# Designing a minibinder for a Mycobacteriales HNH nuclease domain-containing protein

The target is an HNH nuclease domain-containing protein from Mycobacteriales.

Target sequence: MVTLPPTVPDRVVEAFWAKVVQASSPDGCWIFTGAISSPDGYGRINFRVDGKQYSVSAHRFALMLSGVDIADAEVVADHRCNEPLCVRVGCTHVIASTRAANMGYASRTGRARGTRPGLDTQTRSRVQRSRDVRAAVADGWDETAYRLAAQRPVNPLGQPSLFDTPRNVSRKREP

Starting binder sequence: MRELRKAINSYSAVAEIFGLFLAAIEAGTYRAPQSPEDAVGSYERILERLAEKIARLEREEARQ

Predicted starting complex, target first:
Amino acid sequence: MVTLPPTVPDRVVEAFWAKVVQASSPDGCWIFTGAISSPDGYGRINFRVDGKQYSVSAHRFALMLSGVDIADAEVVADHRCNEPLCVRVGCTHVIASTRAANMGYASRTGRARGTRPGLDTQTRSRVQRSRDVRAAVADGWDETAYRLAAQRPVNPLGQPSLFDTPRNVSRKREP
Amino acid sequence: MRELRKAINSYSAVAEIFGLFLAAIEAGTYRAPQSPEDAVGSYERILERLAEKIARLEREEARQ
């Protein structure tokens, strides 16, 4: 459950948006460049009001600013764009949905199983991917840098660099 | 460093969020404890400060 102040100071809101870098395309993501939570890789904002400290995920903070009751336990924030650092509210980016709608049909679809486990590199990969994305847009939107940070697979832990050019490996170029 | 571009983008983002906030008020879905009138005032002050920042940065760029 998130605790919220009755009023968020203007300066907290201004500081939040000052940390957001917008993609140049009209429907692109808005990337939060402040703190990153571990292990989920979401952005996080911390602030004080009347001597009390508050901490909120950046995308949920943006939902709150749009008028959503993020303290409601039935409200879940969802990234339709699949970019954890995105704080753009809208149907193709960050939306509010209900917990029931997100979970009620996992058992009916039958494909609930992720693969296994054995590797939690996905968790650490999320944080490192977020750090790479944050760095890629730190000086303003850079489409090439963003795509490289966002779309390349995060290097799996334990994958050595030897695979890249051993001896004379001729790569098959696809089709 | 394009502080001017960043300020313009912040203004655009705040304006977009303000529109969504106003729609939530009109639909009766606004749920924060702050009164709607205080929240509107906050958005308007933030947009005004951003507009002043943009104007200042435009003047600074012109001094180049």
């Amino acid at each position: 459950m998130v605790t919220l102040p009755p009023t968020v100071p203007d300066r907290v809101v201004e500081a939040f948006w000052a940390k957001v870098v917008q993609a140049s395309s009209p429907d692109g993501c808005w990337i939060f460049t402040g703190a990153i939570s571990s292990p989920d890789g979401y952005g996080r904002i911390n602030f004080r009001v009347d001597g009390k400290q508050y901490s909120v995920s950046a995308h949920r903070f943006a939902l709150m600013l749009s008028g959503v009751d993020i303290a409601d336990a039935e409200v879940v924030a969802d990234h339709r764009c699949n970019e954890p650092l995105c704080v753009r509210v809208g149907c193709t980016h960050v939306i509010a949905s209900t917990r029931a709608a997100n979970m009620g049909y996992a058992s009916r679809t039958g494909r609930a199983r992720g693969t296994r486990p054995g590797l939690d590199t996905q968790t650490r990969s999320r944080v490192q991917r977020s750090r790479d994305v944050r760095a890629a847009v730190a000086d303003g939107w850079d489409e090439t840098a963003y795509r490289l940070a966002a779309q390349r697979p995060v290097n799996p832990l334990g994958q050595p660099s030897l695979f890249d050019t051993p001896r004379n490996v001729s790569r098959k170029r696809e089709p | 460093m394009r502080e001017l571009r960043k300020a313009i983008n912040s203004y655009s983002a705040v304006a977009e969020i303000f529109g969504l906030f106003l729609a939530a008020i009109e639909a009766g879905t606004y749920r924060a404890p702050q009164s709607p009138e205080d929240a509107v005032g906050s958005y308007e002050r933030i947009l005004e400060r951003l507009a002043e920042k943009i104007a200042r940065l435009e003047r600074e760029e012109a001094r180049q």

All structures and binding outcomes described here are computed predictions, not measurements.

## The charged pairs and the binder's loop

Problem: Step 1 makes the mutation R45E in the binder's second helix. What does reversing this charge do?

Solution: It is expected to reduce affinity, so the starting sequence remains the best design so far. Binder Arg45 forms a salt bridge with target Asp10, whereas Glu45 puts a negative charge beside that same carboxylate. Trading attraction for repulsion is the likely cost.

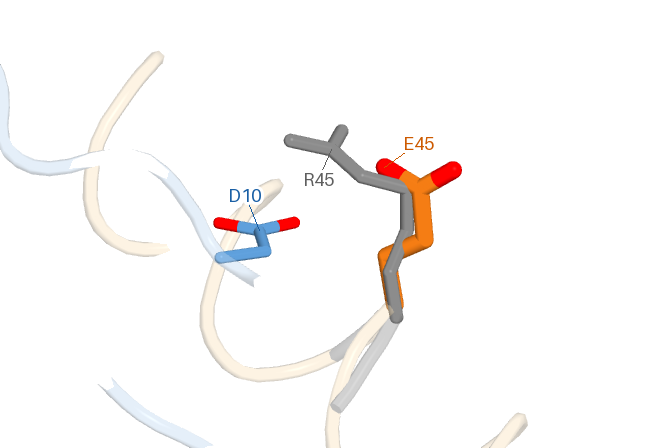
R45E beside target Asp10, with the old side chain in gray, the new one in orange and the target in blue. Only one of the repeated predictions is pictured each time, with dashes for its possible hydrogen bonds; a bond that most other predictions lack is treated as absent in the text.

Problem: Step 2 introduces P33Q in the loop between the binder's helices. How does glutamine compare with proline?

Solution: Glutamine outperforms it in silico, and P33Q is carried forward. Binder Pro33 only grazes target Pro6, and Gln33 brushes just as lightly against target Pro6, Asp69 and Ala71. Elsewhere, binder Leu20 loses contact with target Ser66. These contacts do not explain the gain, though removing proline's ring may let the loop settle more easily.

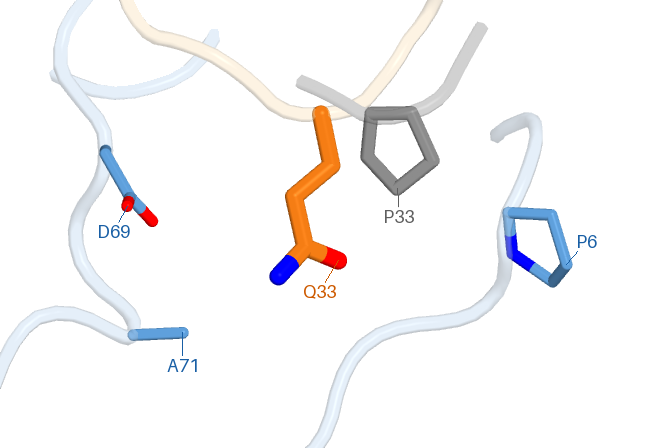
P33Q with target Pro6, Asp69 and Ala71.

Problem: Step 3 reverses a charge in the binder's first helix with E16R. What follows?

Solution: The result is a predicted loss, and Glu16 stays. Binder Glu16 rests against target Trp30 and pairs with target Arg88. Arginine keeps the tryptophan contact and adds a hydrogen bond to the backbone of target Val89, but it brings two positive charges together, which probably outweighs the new bond.

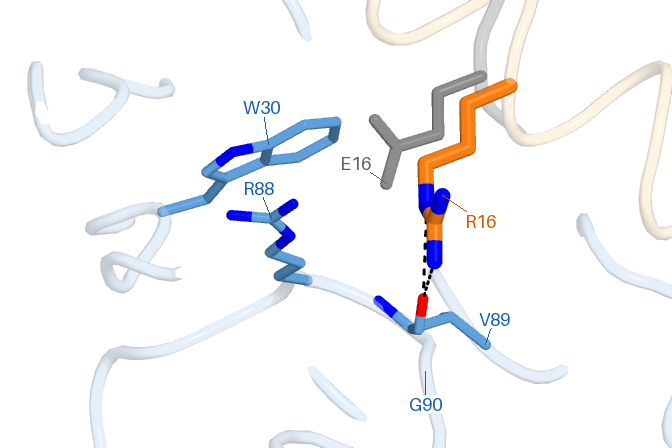
E16R with target Trp30, Arg88, Val89 and Gly90.

## Around target Leu65 and Ser66

Problem: Step 4 exchanges one ring for another in the second helix, with Y43H. Does the choice matter?

Solution: Histidine is computed to be favorable and joins P33Q in the best design so far. Both rings hydrogen-bond to the backbone of target Leu65. Contacts shift elsewhere: binder Ala13 gains target Gln22 and binder Ile17 gains target Trp30, while the losses include a salt bridge from binder Arg2 to target Asp139. The shorter ring may keep its bond while letting the binder seat differently.

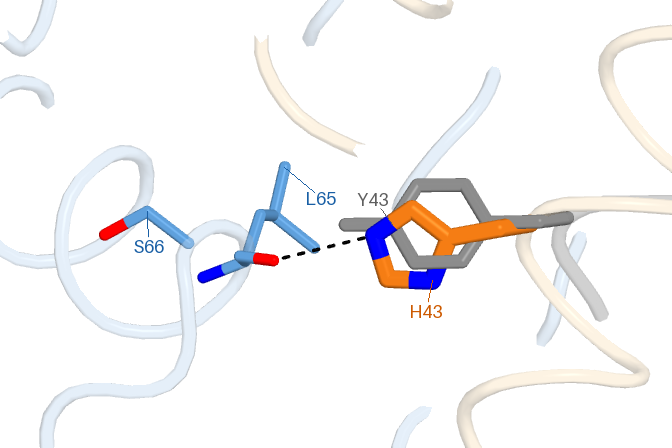
Y43H beside target Leu65 and Ser66.

Problem: In step 5, F21A trims a ring on the first helix to a methyl group. How does the design fare?

Solution: The mutation is expected to enhance affinity and is kept alongside P33Q and Y43H. Binder Phe21 lies against target Ser66 and Gly67, while Ala21 touches only Ser66. With the ring gone, binder Arg31 and Ala32 both gain backbone hydrogen bonds with the backbone of target Gly67. This suggests that phenylalanine obstructs a close approach of the two loops.

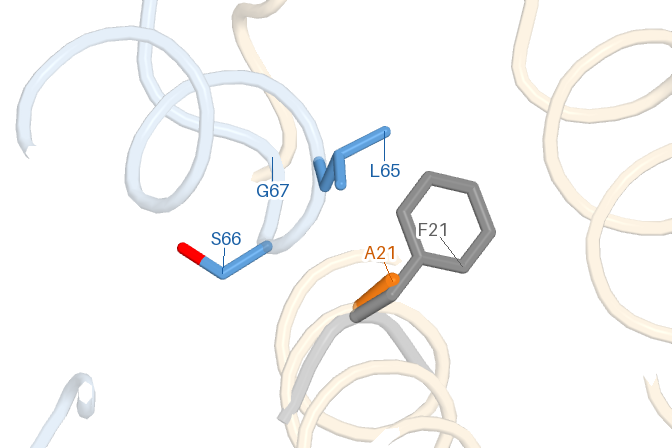
F21A with target Leu65, Ser66 and Gly67.

## The first helix and the adjoining loop

Problem: Step 6 adds a ring to the first helix with A13F. What does the extra bulk do?

Solution: Predicted binding is about the same, so Ala13 stays. Alanine already touches target Trp17, Gln22 and Trp30, and phenylalanine also reaches target Val20. Meanwhile, binder Gln33 loses its contacts with target Leu4, Pro5 and Met64. There appears to be room for a ring, but no net reward.

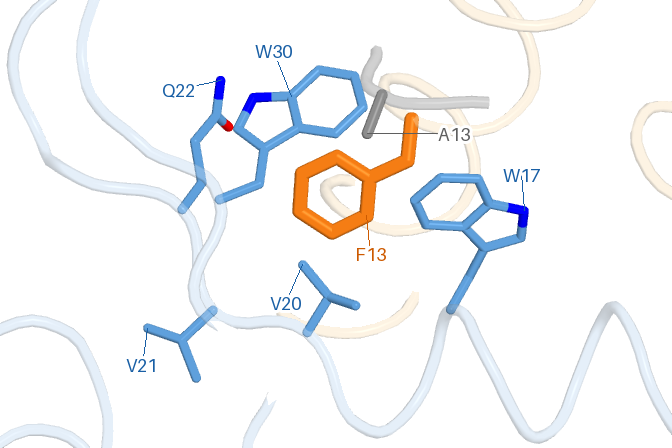
A13F among target Trp17, Val20, Gln22 and Trp30.

Problem: Step 7 returns to the loop with Q33K. How does a positive charge compare with the amide?

Solution: The two perform alike in silico, and Gln33 is retained. In the best design so far, it lies against target Leu4, Pro6 and Met64 and hydrogen-bonds to the backbone of target Pro5. Lysine instead forms a salt bridge with target Asp69. Since different partners serve equally well, the gain in step 2 may owe more to replacing proline than to any one contact.

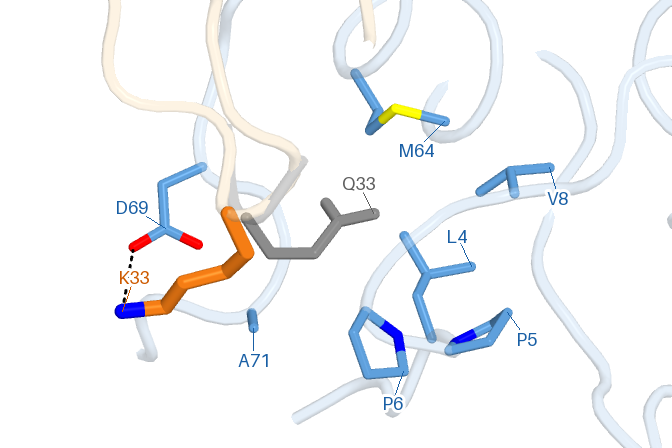
Q33K with target Leu4, Pro5, Pro6, Met64 and Asp69.

Problem: Step 8 makes a first-helix position hydrophobic with E16I. What is the effect?

Solution: This is a large predicted loss, and the mutation is dropped. No reliable binding arrangement emerges, so the new contacts are unknown. Isoleucine cannot replace the salt bridge from binder Glu16 to target Arg88. Together with E16R, this points to a need for the acid, though it does not explain why isoleucine costs so much.

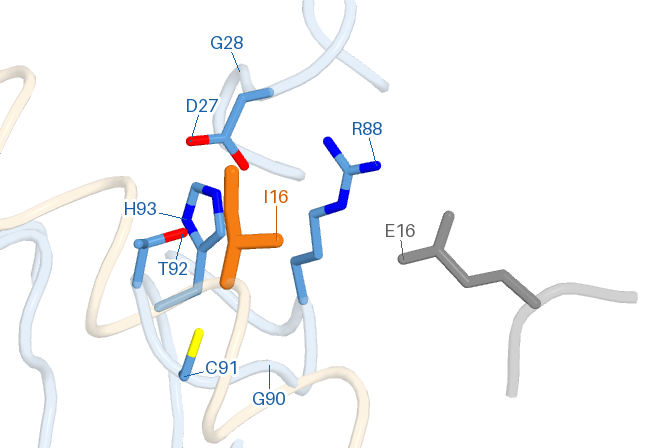
E16I laid onto the earlier design's pose, near target Asp27, Arg88, Gly90 and His93.

Problem: Step 9 places I17Y one residue along the helix. How does tyrosine do here?

Solution: It underperforms in silico, so Ile17 remains. Isoleucine nestles among target Trp17, Trp30, Leu65, Ser66 and Val89. Tyrosine keeps these neighbors, adds target Ala62 and hydrogen-bonds to the backbone of target Val87 and Val89. However, binder Ala13, Ala21 and Gln33 each give up contact elsewhere, so the large ring may be accommodated at the expense of the surrounding fit.

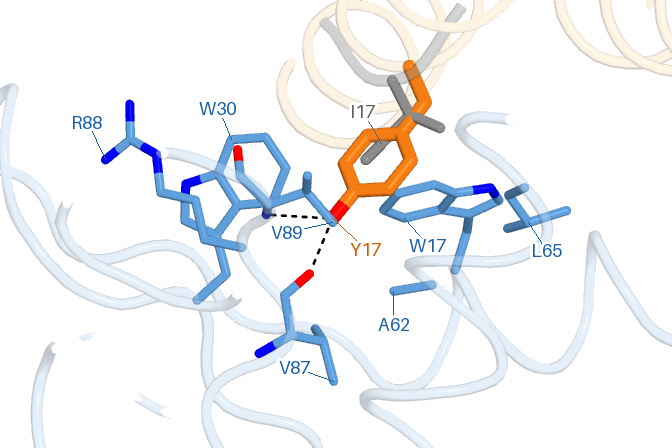
I17Y among target Trp17, Trp30, Ala62, Leu65, Val87 and Val89.

Problem: Step 10 tries R31L in the binder's loop. Does this side chain matter?

Solution: Leucine is computed to be strongly unfavorable and is set aside. Binder Arg31 bonds to target Gly67 backbone to backbone, and the variant cannot be placed on the target with confidence. Leucine has the same backbone groups, so the contacts alone do not account for the loss.

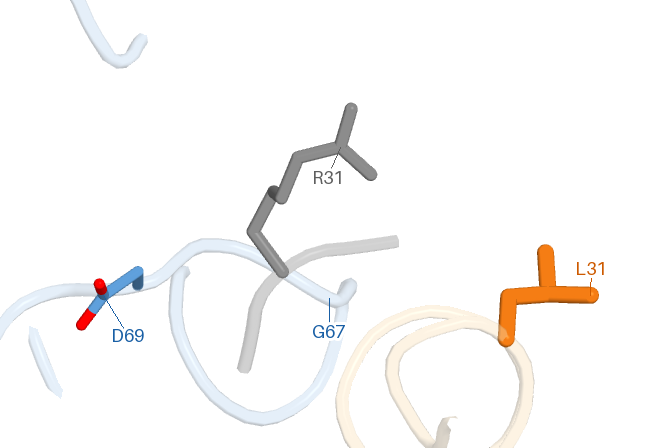
R31L laid onto the earlier design's pose, beside target Gly67 and Asp69.

Problem: Step 11 revisits the first helix with A21R. What does a long, charged side chain bring?

Solution: It is expected to reduce affinity sharply, and Ala21 stays. Arginine exchanges alanine's contact with target Ser66 for packing against target Leu65 and a hydrogen bond to its backbone. Binder Ile17 loses target Trp30 and Ser66, and binder Ala13 loses target Gln22. Both phenylalanine and arginine trail alanine, which suggests that space here is tight.

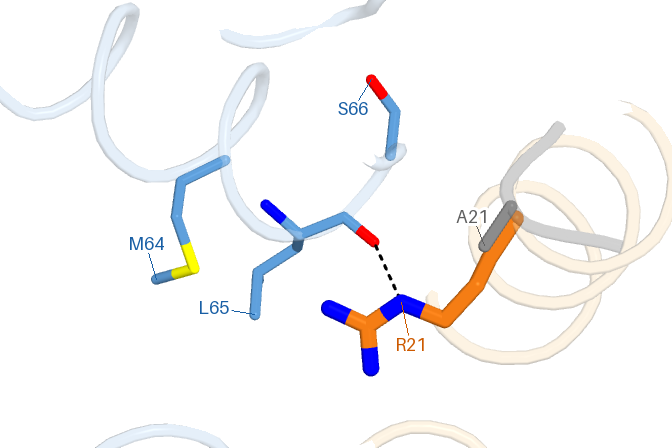
A21R with target Met64, Leu65 and Ser66.

Problem: Step 12 shortens the neighboring side chain with L20A. How does the design respond?

Solution: The mutation is computed to be roughly neutral and is not adopted. Binder Leu20 leans on target Ser66 and Val89, whereas alanine hardly reaches Ser66. The leucine's packing therefore seems to contribute little.

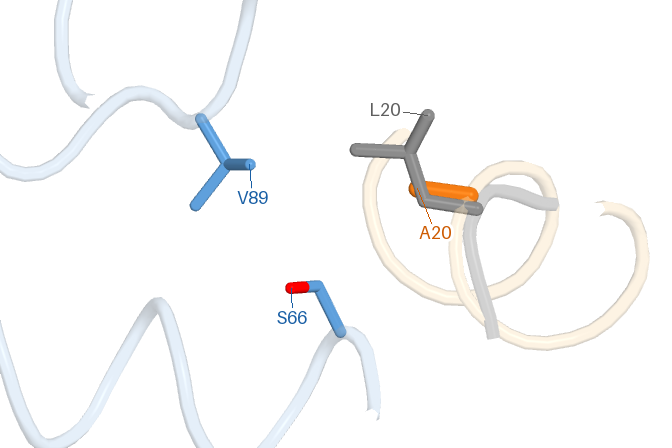
L20A beside target Ser66 and Val89.

Problem: Step 13 moves a side-chain branch in the first helix with I17L. Can the target tell the isomers apart?

Solution: Expected affinity scarcely changes, and Ile17 is kept. Leucine still meets target Trp17, Leu65 and Ser66, and gains Ala62 while giving up Trp30 and Val89. Set beside I17Y, this suggests that a medium-sized hydrophobic residue matters more than its exact branching.

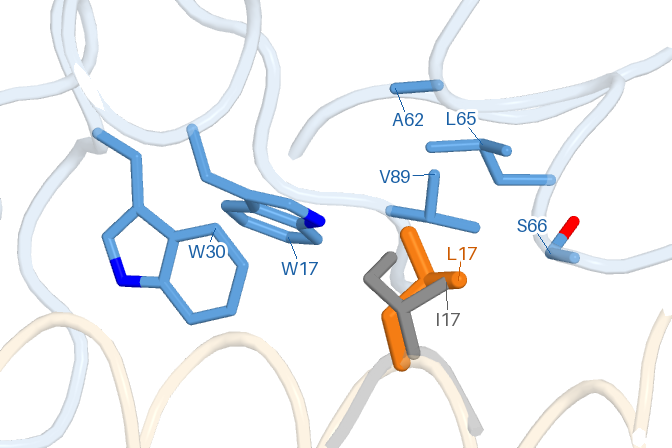
I17L among target Trp17, Trp30, Ala62, Leu65, Ser66 and Val89.

## Along both helices and beside target Gly67

Problem: Step 14 puts E61Y near the end of the binder's second helix. What difference does it make?

Solution: There is no clear predicted gain or loss, so Glu61 stays. Neither glutamate nor tyrosine makes lasting contact with the target, which probably explains why such different side chains are interchangeable.

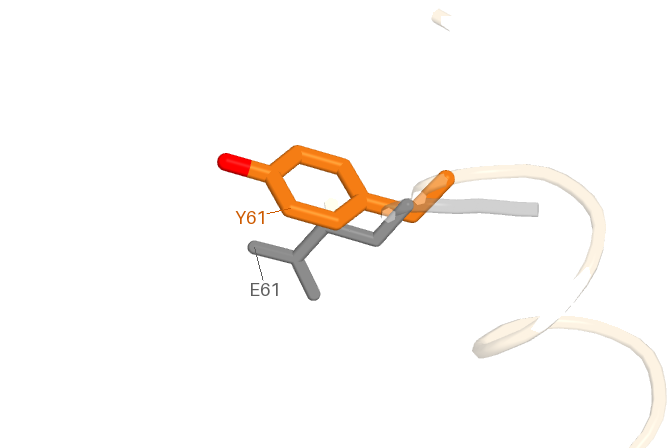
E61Y, with no target residue near enough to be drawn.

Problem: Step 15 enlarges a loop residue with A32F. How does a ring fare at this position?

Solution: The variant underperforms in silico and is discarded. Binder Ala32 sits against target Gly67 and shares a backbone hydrogen bond with it. Phenylalanine preserves both and reaches target Val8 and Met64, but binder Gln33 loses target Leu4 and Met64, and binder Ala13 loses target Gln22. Crowding is plausible, although Gln33 also loses those contacts in neutral steps, so their loss alone is no explanation.

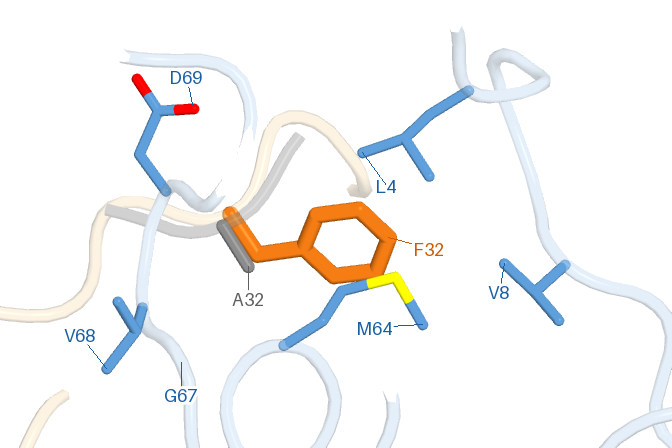
A32F with target Leu4, Val8, Met64 and Gly67.

Problem: Step 16 removes a charge from the second helix with R49Q. What happens?

Solution: The variant is level with the best design so far in silico, and Arg49 remains. Arginine forms salt bridges with target Asp10 and Glu14, while glutamine offers a hydrogen bond to Glu14. That may suffice because binder Arg45 is still there to pair with target Asp10.

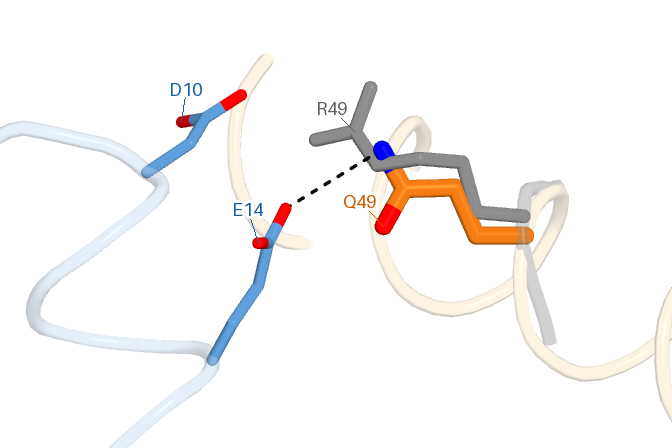
R49Q beside target Asp10 and Glu14.

Problem: Step 17 brings a charge into the first helix with V14R. How does it compare with valine?

Solution: Little change in affinity is expected, and Val14 is retained. Both residues rest against target Trp17. Arginine has a hydrocarbon stem and a flat tip, either of which can lie on an aromatic ring, so it may simply stand in for valine.

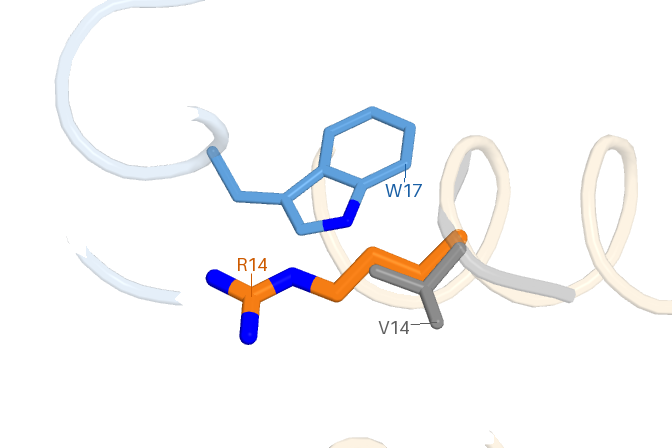
V14R beside target Trp17.

Problem: Step 18 tests R31Y in the loop. What does an aromatic side chain do here?

Solution: Tyrosine is computed to be about neutral, so Arg31 stays. The backbone hydrogen bond with target Gly67 survives the exchange. A positive charge thus appears unnecessary, and the contacts leave open why tyrosine is tolerated when leucine is not.

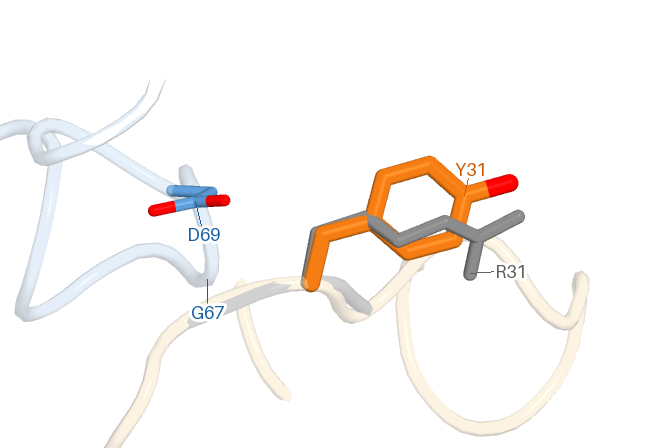
R31Y beside target Gly67 and Asp69.

## The whole interface

The best design overall carries P33Q, Y43H and F21A, and it outperforms the starting design in silico by a wide margin.

Final binder sequence: MRELRKAINSYSAVAEIFGLALAAIEAGTYRAQQSPEDAVGSHERILERLAEKIARLEREEARQ

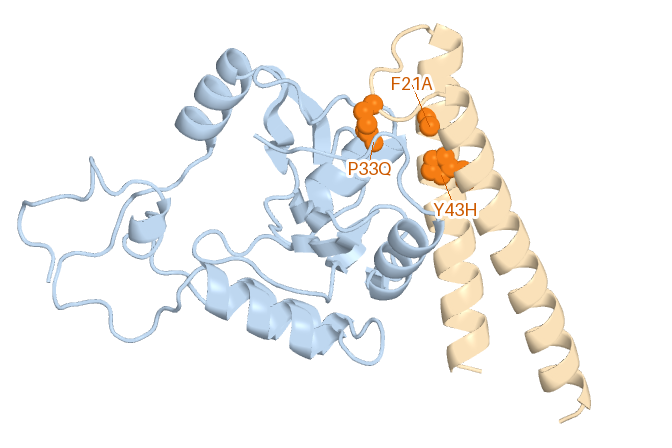
The final complex, with the target in pale blue, the binder in pale orange and the side chains that differ from the start as orange spheres.

On the binder's first helix, the predictions favor a medium-sized hydrophobic residue at position 17, either isoleucine or leucine, facing the patch around target Trp17 and Leu65. They also favor glutamate at 16, paired with target Arg88, and a small residue such as alanine at 21. Binder positions 13, 14 and 20 touch the target but tolerate the substitutions tried.

In the loop, the modelled interface relies on backbone hydrogen bonds from binder residues 31 and 32 to target Gly67. Arginine or tyrosine suits position 31, alanine suits 32, and a flexible polar residue such as glutamine or lysine suits 33. On the second helix, the predictions favor histidine at 43, bonded to the backbone of target Leu65, and arginine at 45, opposite target Asp10. Position 49 accepts arginine or glutamine.

The predictions argue against like charges beside target Asp10 or Arg88, and against isoleucine at binder position 16, leucine at 31 and proline at 33. They also disfavor tyrosine at 17 and bulky side chains at 21 or 32, even where these add contacts.